Interviewer: The target is an archaeal RelE/StbE replicon stabilization toxin, with this sequence: MSYEIIVHSRAAKSIKELPKSHRAKLSEFLDTLKNNPVPFRKFDIKKLKGYQDRYRARFGDFRLTYQIDKKEKVILVLKLERRGRAYK

The starting design is an 82-residue minibinder: QEILTSDEMFFEQFESYEELALEIGSPAAKELQQEFKKLRKKYKAVEKEADKKSKKAKKKKKKIRKSYRKYLRLFFEVLLSQ

The two are predicted to dock like this:
Amino acid sequence: MSYEIIVHSRAAKSIKELPKSHRAKLSEFLDTLKNNPVPFRKFDIKKLKGYQDRYRARFGDFRLTYQIDKKEKVILVLKLERRGRAYK
Amino acid sequence: QEILTSDEMFFEQFESYEELALEIGSPAAKELQQEFKKLRKKYKAVEKEADKKSKKAKKKKKKIRKSYRKYLRLFFEVLLSQ
């Protein structure tokens, strides 16, 4: 059974601001999660302490925080963060 | 965390997604904005019913949540293609 990706609105807002190349990379990662929710071998992922099934994946200058709900078969994308990038 | 899949947390995002769809402004995003708005209104109507905690009302909210998940998936494809 594959997982359904659900994106929190605050993460969706951050994704809208990504360059097309970063969005393409993110899309590939999310497609991978549908059948392998913690692809440690292919991606730089850490499990976050203090939460059940919450992870952070790093892609150069952005990081994606997501959570796995095994009961609902859902991966909830919680936020996307851009480190140190000046927009103005 | 069960709170992330609760009706209350799930439906808190409706207005934010409606706003984001309007910011994108494409024909597909505008159509999805209208669908989000319809589902938000249906959910609010169930919340105003005298029997809103009944098994019947809970089934109605579950149906609305399922429909919203479908439209969120479609919206995310629009978002990624921008």

How does it sit?

Designer: Its first and third helices do most of the touching. In helix 1, Gln13, Tyr17, Leu20 and Ile24 follow the target from Val7 to Lys16. In helix 3, Phe76, Leu79 and Leu80 cover a largely hydrophobic patch, and Arg69 forms a salt bridge with target Glu72. At the tail, Gln82 makes a backbone hydrogen bond to target Arg23. Every structure and outcome here is computed, with no measured affinity behind it. The best design at any point is our baseline.

Interviewer: Would Q13N/Y17S be worth keeping?

Designer: No, predicted binding declines. In the baseline, binder Gln13 and Tyr17 hydrogen-bond to the backbone of target Ser9 and Val7, respectively. Shorter side chains may not reach that far, but the variant cannot be placed reliably, and the pair leaves the cause open.

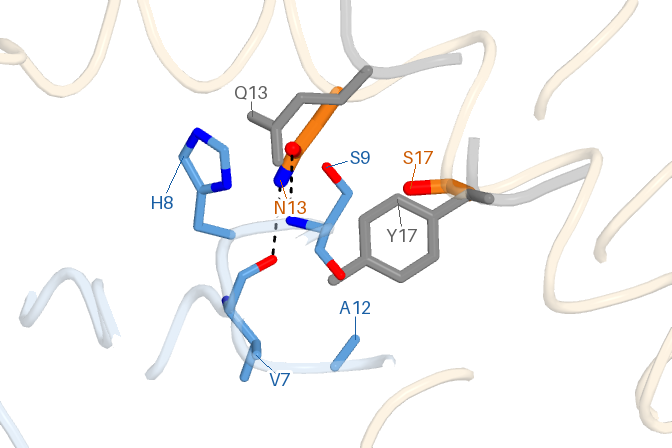
Q13N/Y17S beside target Val7, His8, Ser9 and Ala12, with old side chains gray, new ones orange and target residues blue. Only one of the repeated predictions is pictured each time, with dashes for its possible hydrogen bonds; the text goes by what most predictions agree on, which may be fewer bonds.

Interviewer: Should I expect L4I/L79I to leave binding intact or change it?

Designer: Leave it intact, by the prediction. Binder Ile79 meets target Ala12, Ile15 and Lys16 just as leucine does. Residue 4, in the binder's opening loop, trades target Leu76 for Leu78 and adds a backbone hydrogen bond to Gln67. Both substitutions preserve size and hydrophobicity, which probably explains the tolerance. The baseline stays.

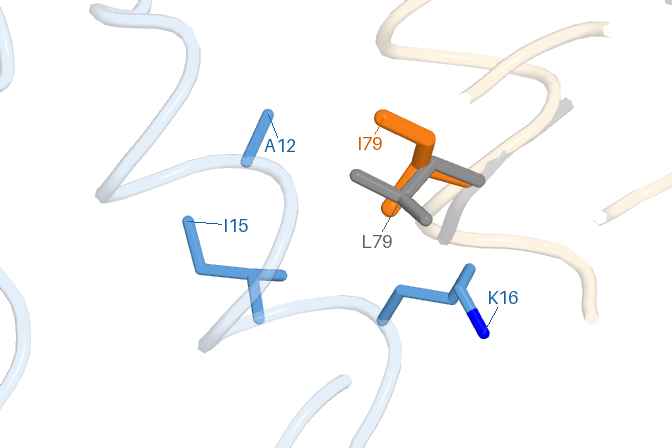
L79I with target Ala12, Ile15 and Lys16.

Interviewer: Is the effect of L20W on affinity positive, negative or null?

Designer: Strongly negative, as modelled. Binder Leu20 rests against Ala12, Lys13 and Lys16 on a target helix, where lysine's carbon chain offers a greasy surface. Tryptophan yields no dependable arrangement of the complex, so I infer that its double ring is too bulky here.

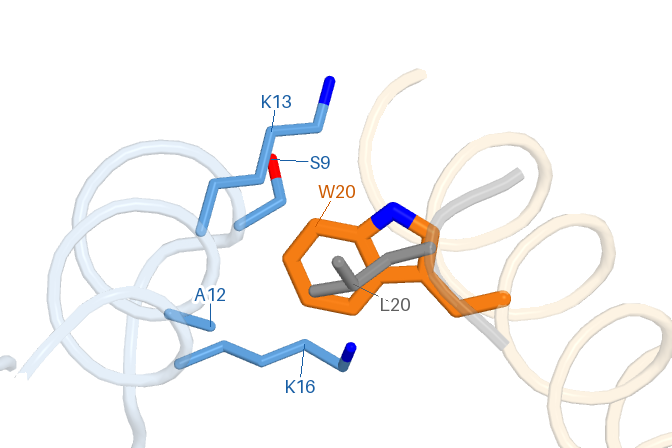
L20W with target Ser9, Ala12, Lys13 and Lys16.

Interviewer: Does Y17S alone gain or lose affinity?

Designer: It loses predicted affinity, and its placement is uncertain. Besides its hydrogen bond, binder Tyr17 lies against target His8, Ser9 and Ala12. Serine keeps a hydroxyl but gives up the ring's reach and surface. This substitution is enough to produce a decline without Q13N.

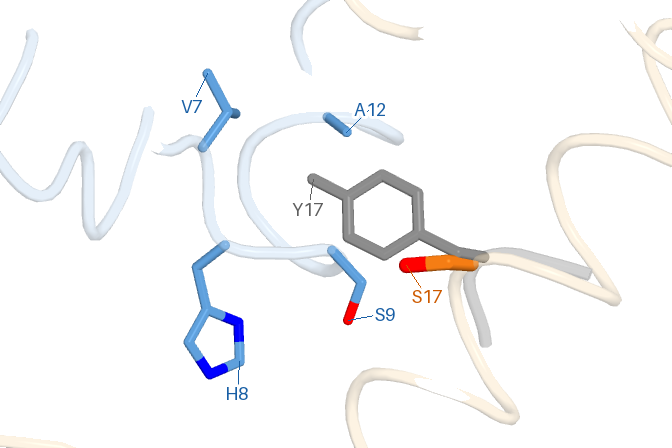
Y17S with target Val7, His8, Ser9 and Ala12.

Interviewer: Is E23Y/Q82A a stronger or weaker binder than the baseline?

Designer: Much weaker, in the prediction. Glu23, in binder helix 1, only grazes target Lys16, while Gln82 bonds to target Arg23 through backbone, something alanine could also do. The variant has no trustworthy bound structure, and the old contacts don't say which substitution is responsible.

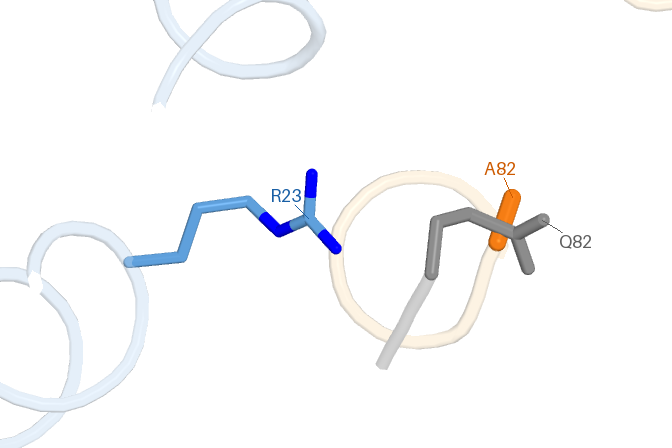
Q82A with target Arg23.

Interviewer: Does F76L improve binding?

Designer: Yes, predicted binding improves. Binder Phe76 touches target Val7, Ile15 and Leu30. Leucine keeps Val7 and Leu30 and exchanges Ile15 for Ile5, while binder Leu80 gains target Leu26. A smaller, more flexible hydrophobic side chain may let helix 3 settle better between the target's strand and helices. F76L joins the baseline.

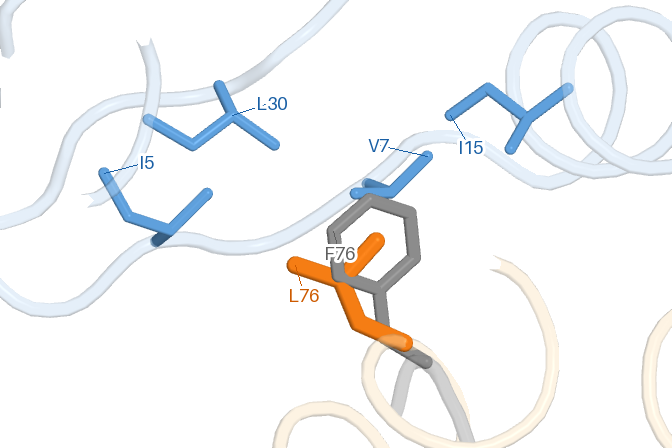
F76L with target Ile5, Val7, Ile15 and Leu30.

Interviewer: If Q82E were adopted, would it be worth keeping?

Designer: No, computed binding declines. A negative charge near target Arg23 sounds attractive, but no salt bridge appears, and the tail's backbone hydrogen bond gives way to a faint contact. Farther off, binder Gln13 loses a hydrogen bond to target Ser9, and Arg69 leaves target Glu4. Binder Ile3 reaches target Leu76, apparently too little to compensate.

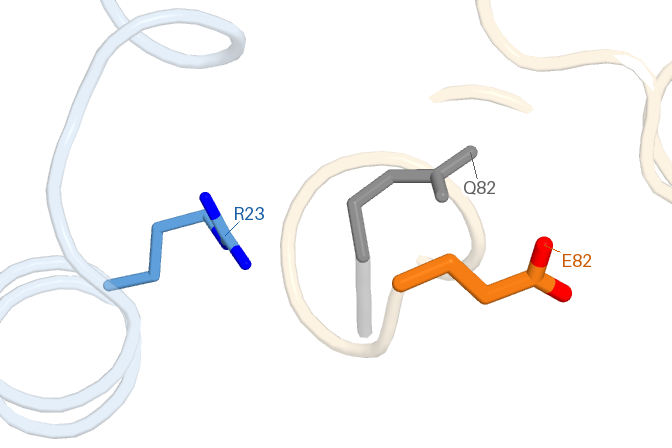
Q82E with target Arg23.

Interviewer: Would F75Q/L79F leave binding intact?

Designer: It changes predicted binding, much for the worse, and leaves the complex poorly defined. Binder Leu79 sits against target Ala12 and Lys16, with a backbone hydrogen bond to Arg23, and a phenyl ring could crowd that space. Phe75 has no lasting target contact but might support the binder's own fold. Either substitution could be responsible.

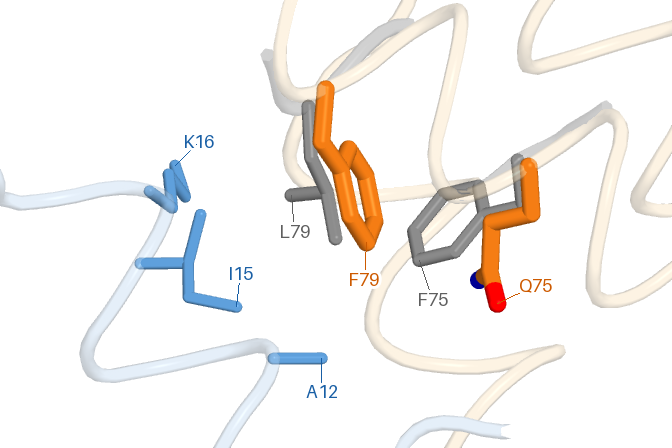
F75Q/L79F with target Ala12, Ile15 and Lys16.

Interviewer: What is the effect of Y17V: positive, negative or null?

Designer: Null, as predicted. Valine gives up the hydrogen bond to target Val7 and only brushes Ser9, but the binder shifts. Its Leu72 gains target Ile6, and its Arg69 trades target Glu4 for Val74. Those contacts may offset the loss, so tyrosine's hydrogen bond seems dispensable when the interface can rearrange. The baseline keeps Tyr17.

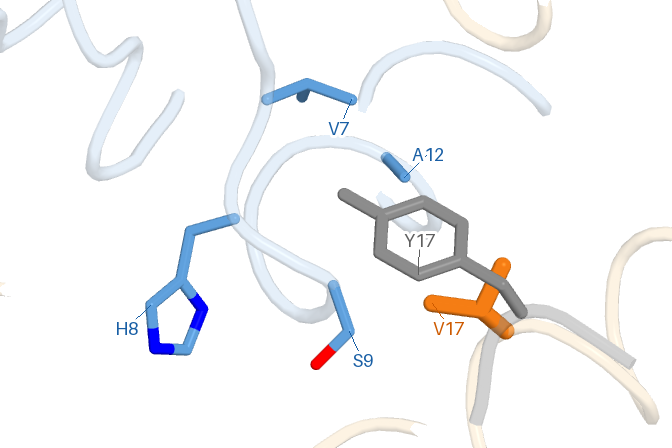
Y17V with target Val7, His8, Ser9 and Ala12.

Interviewer: Does F10L/E23K gain or lose affinity?

Designer: Neither; modelled affinity is conserved. In binder helix 1, residue 10 loses its contact with target Ile6, and the charge reversal at 23 removes a salt bridge that the baseline now makes with target Lys16. Both interactions seem to contribute little; exposed salt bridges often do, because water competes for the charges. Neither substitution is kept.

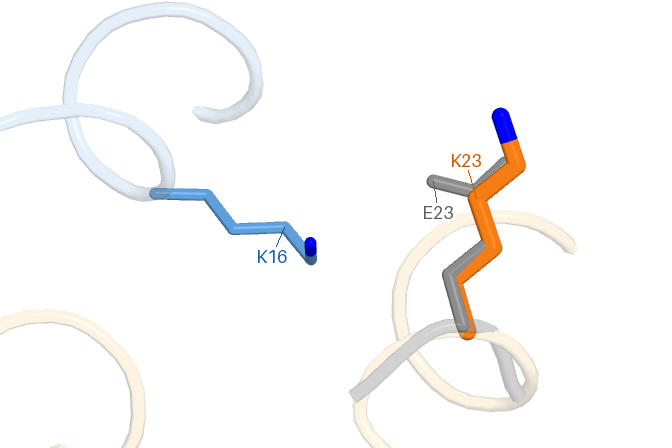
E23K with target Lys16.

Interviewer: Is L80S stronger or weaker than the baseline?

Designer: Far weaker, by the prediction. Near the end of helix 3, binder Leu80 covers target Leu26 and Ser27. With serine, no convincing complex emerges. A small polar side chain presumably leaves that surface uncovered and removes an anchor for the helix.

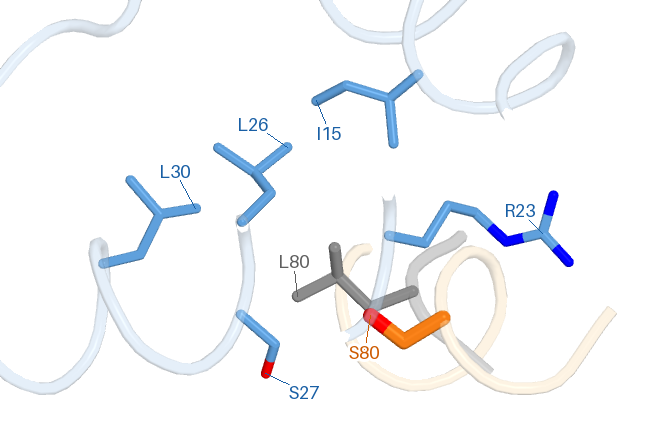
L80S with target Ile15, Arg23, Leu26, Ser27 and Leu30.

Interviewer: Has binding improved with M9L?

Designer: No, predicted binding is on a par. Met9, in binder helix 1, reaches target His8 and Leu76. The shorter leucine holds neither steadily, while binder Gln1 picks up target Tyr51. Methionine's contacts may be minor, or the gain may balance them. Met9 stays.

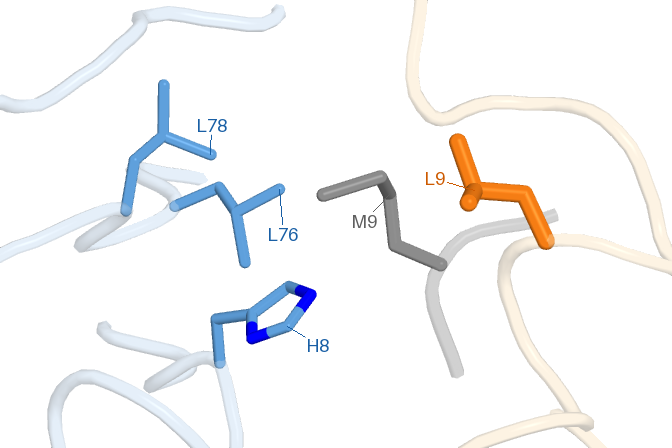
M9L with target His8, Leu76 and Leu78.

Interviewer: Would Q13N/S16E be worth adopting?

Designer: Yes, computed binding improves, and both enter the baseline. Binder Asn13 gives up glutamine's hydrogen bonds to target Ser9. Meanwhile residue 16, a helical turn along, goes from skimming Ser9 to lying against it and hydrogen-bonding, as glutamate's longer reach allows. Binder Arg69 also gains target Val74, and Leu72 gains target Ile6. The hydrogen bonding seems to pass from one position to the other, but neither substitution can take sole credit.

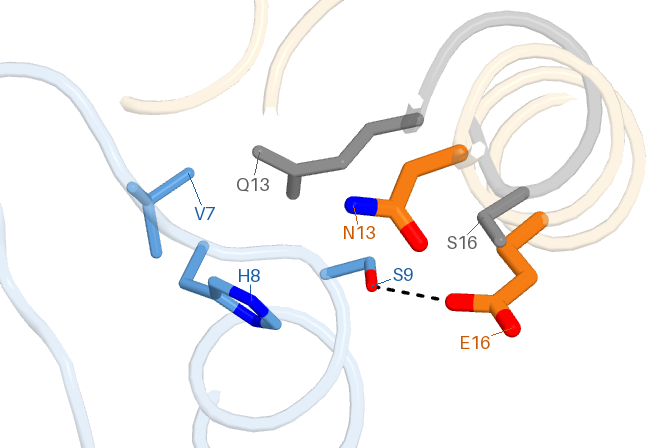
Q13N/S16E with target Val7, His8 and Ser9.

Interviewer: On this baseline, does Y17S leave binding intact or change it?

Designer: It changes it, greatly for the worse, as modelled. Binder Tyr17 now hydrogen-bonds to the backbone of target Val7 and Ser9, whereas serine hardly reaches Ser9. New hydrogen bonds from binder Glu12 to target His8 and from Asn13 to target Ser9 don't make up for it. Since valine is tolerated on the earlier baseline, the missing ingredient may be nonpolar bulk.

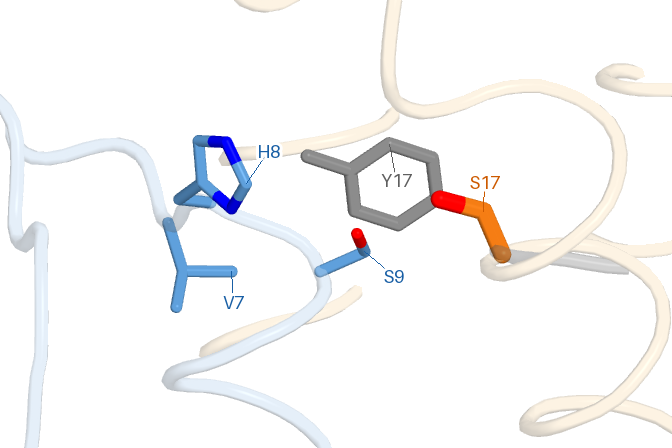
Y17S with target Val7, His8 and Ser9.

Interviewer: Is the effect of L72R positive, negative or null?

Designer: Sharply negative, in the prediction. In binder helix 3, arginine keeps leucine's contact with target Ile6 and adds a hydrogen bond to the backbone of Val7. Binder Arg69 gains one to the backbone of target Glu72, though Tyr17 loses target His8. The contacts alone don't explain so large a drop; partly burying a charge beside Ile6 may be costly.

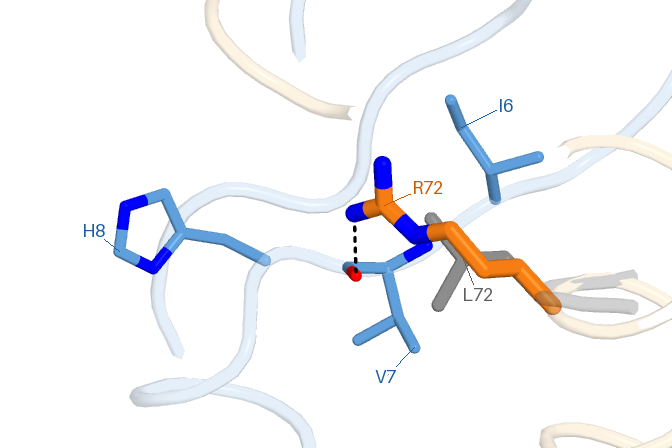
L72R with target Ile6, Val7 and His8.

Interviewer: Does E2K gain or lose affinity?

Designer: It gains predicted affinity and is carried forward. Glu2, in the binder's opening loop, has no stable partner. Lys2 forms a backbone-to-backbone hydrogen bond with target Gln52, and binder Arg69 fits more closely against target Glu72. That hydrogen bond doesn't use the lysine side chain, so the benefit may be indirect, through how the loop lies.

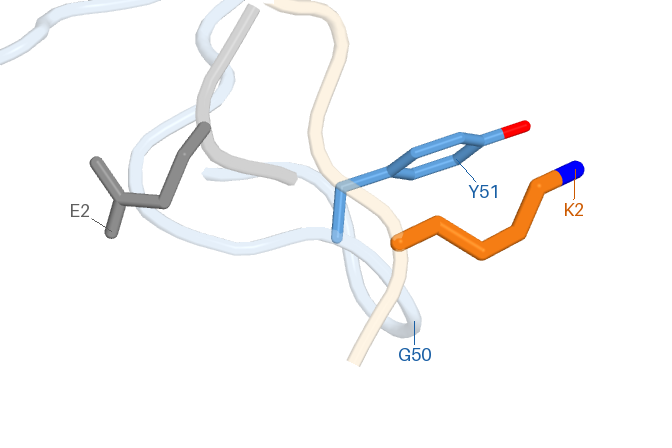
E2K near target Gly50 and Tyr51, with the old binder laid onto the new pose.

Interviewer: Is L20V/K66R stronger or weaker?

Designer: Weaker, as computed. Binder Val20 keeps target Lys13 but loses Ala12 and Lys16, and Arg69 loosens against target Glu72. Binder Glu23, Phe75 and Gln82 pick up contacts with Ala12 or Lys16 without making good the loss. Residue 66, in helix 3, has no steady target partner either way, so I suspect valine's shorter reach, though the pair doesn't isolate it.

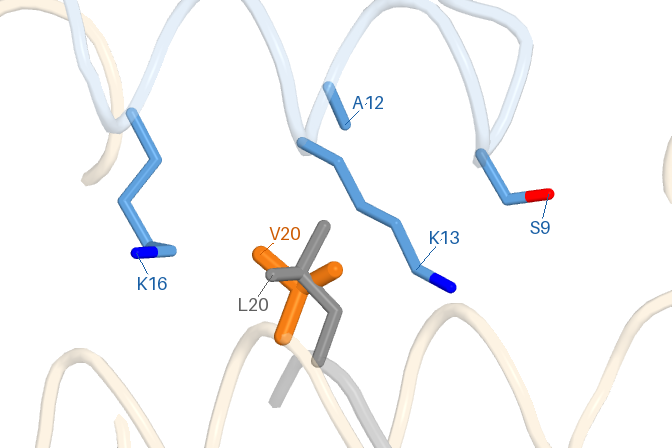
L20V with target Ser9, Ala12, Lys13 and Lys16.

Interviewer: Does L72S improve on the baseline?

Designer: No, predicted binding declines steeply. Serine scarcely meets target Ile6. Binder Leu4 also loses target Leu76, and Tyr17 loses its close fit against target Val7, although Asn13 gains a hydrogen bond to target Ser9. With both arginine and serine faring poorly, this position appears to need a hydrophobic side chain.

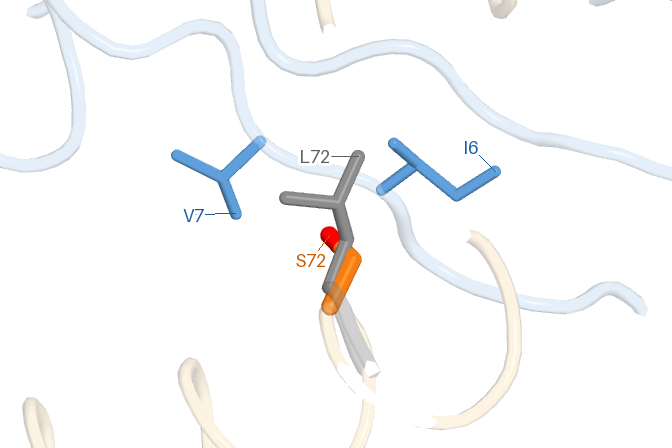
L72S with target Ile6 and Val7.

Interviewer: Which design comes out best overall?

Designer: The one carrying E2K/Q13N/S16E/F76L. Its predicted binding is far better than the start's, and its interface is modelled with confidence. Its sequence is: QKILTSDEMFFENFEEYEELALEIGSPAAKELQQEFKKLRKKYKAVEKEADKKSKKAKKKKKKIRKSYRKYLRLFLEVLLSQ

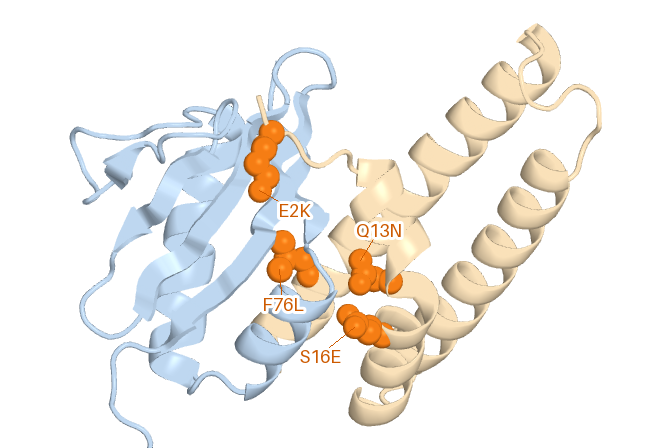
The whole final complex, with the target pale blue, the binder pale orange and the side chains that differ from the start as orange spheres.

Interviewer: What does this target want from a binder?

Designer: The predictions favor medium-sized hydrophobic side chains along binder helix 3: Leu72 against target Ile6, Leu76 against target Ile5, Val7 and Leu30, leucine or isoleucine at 79 against target Ala12 and Lys16, and Leu80 over target Leu26 and Ser27.

In helix 1, they favor Leu20 against the target's helix, Tyr17 along the target's Val7 to Ser9 stretch, and Asn13 paired with Glu16 beside target Ser9. Valine can stand in at 17, at least before that pair is added. At the binder's ends, Lys2 and Gln82 support backbone hydrogen bonds to target Gln52 and Arg23. Binder positions 4, 9, 10 and 23 tolerate some change.

The predictions argue against serine at binder positions 17, 72 and 80, arginine at 72, tryptophan at 20 and glutamate at 82. Valine at 20 and phenylalanine at 79 are suspect, though seen only in pairs. Throughout, well-fitted nonpolar contact appears to matter more than an extra charge or hydrogen bond.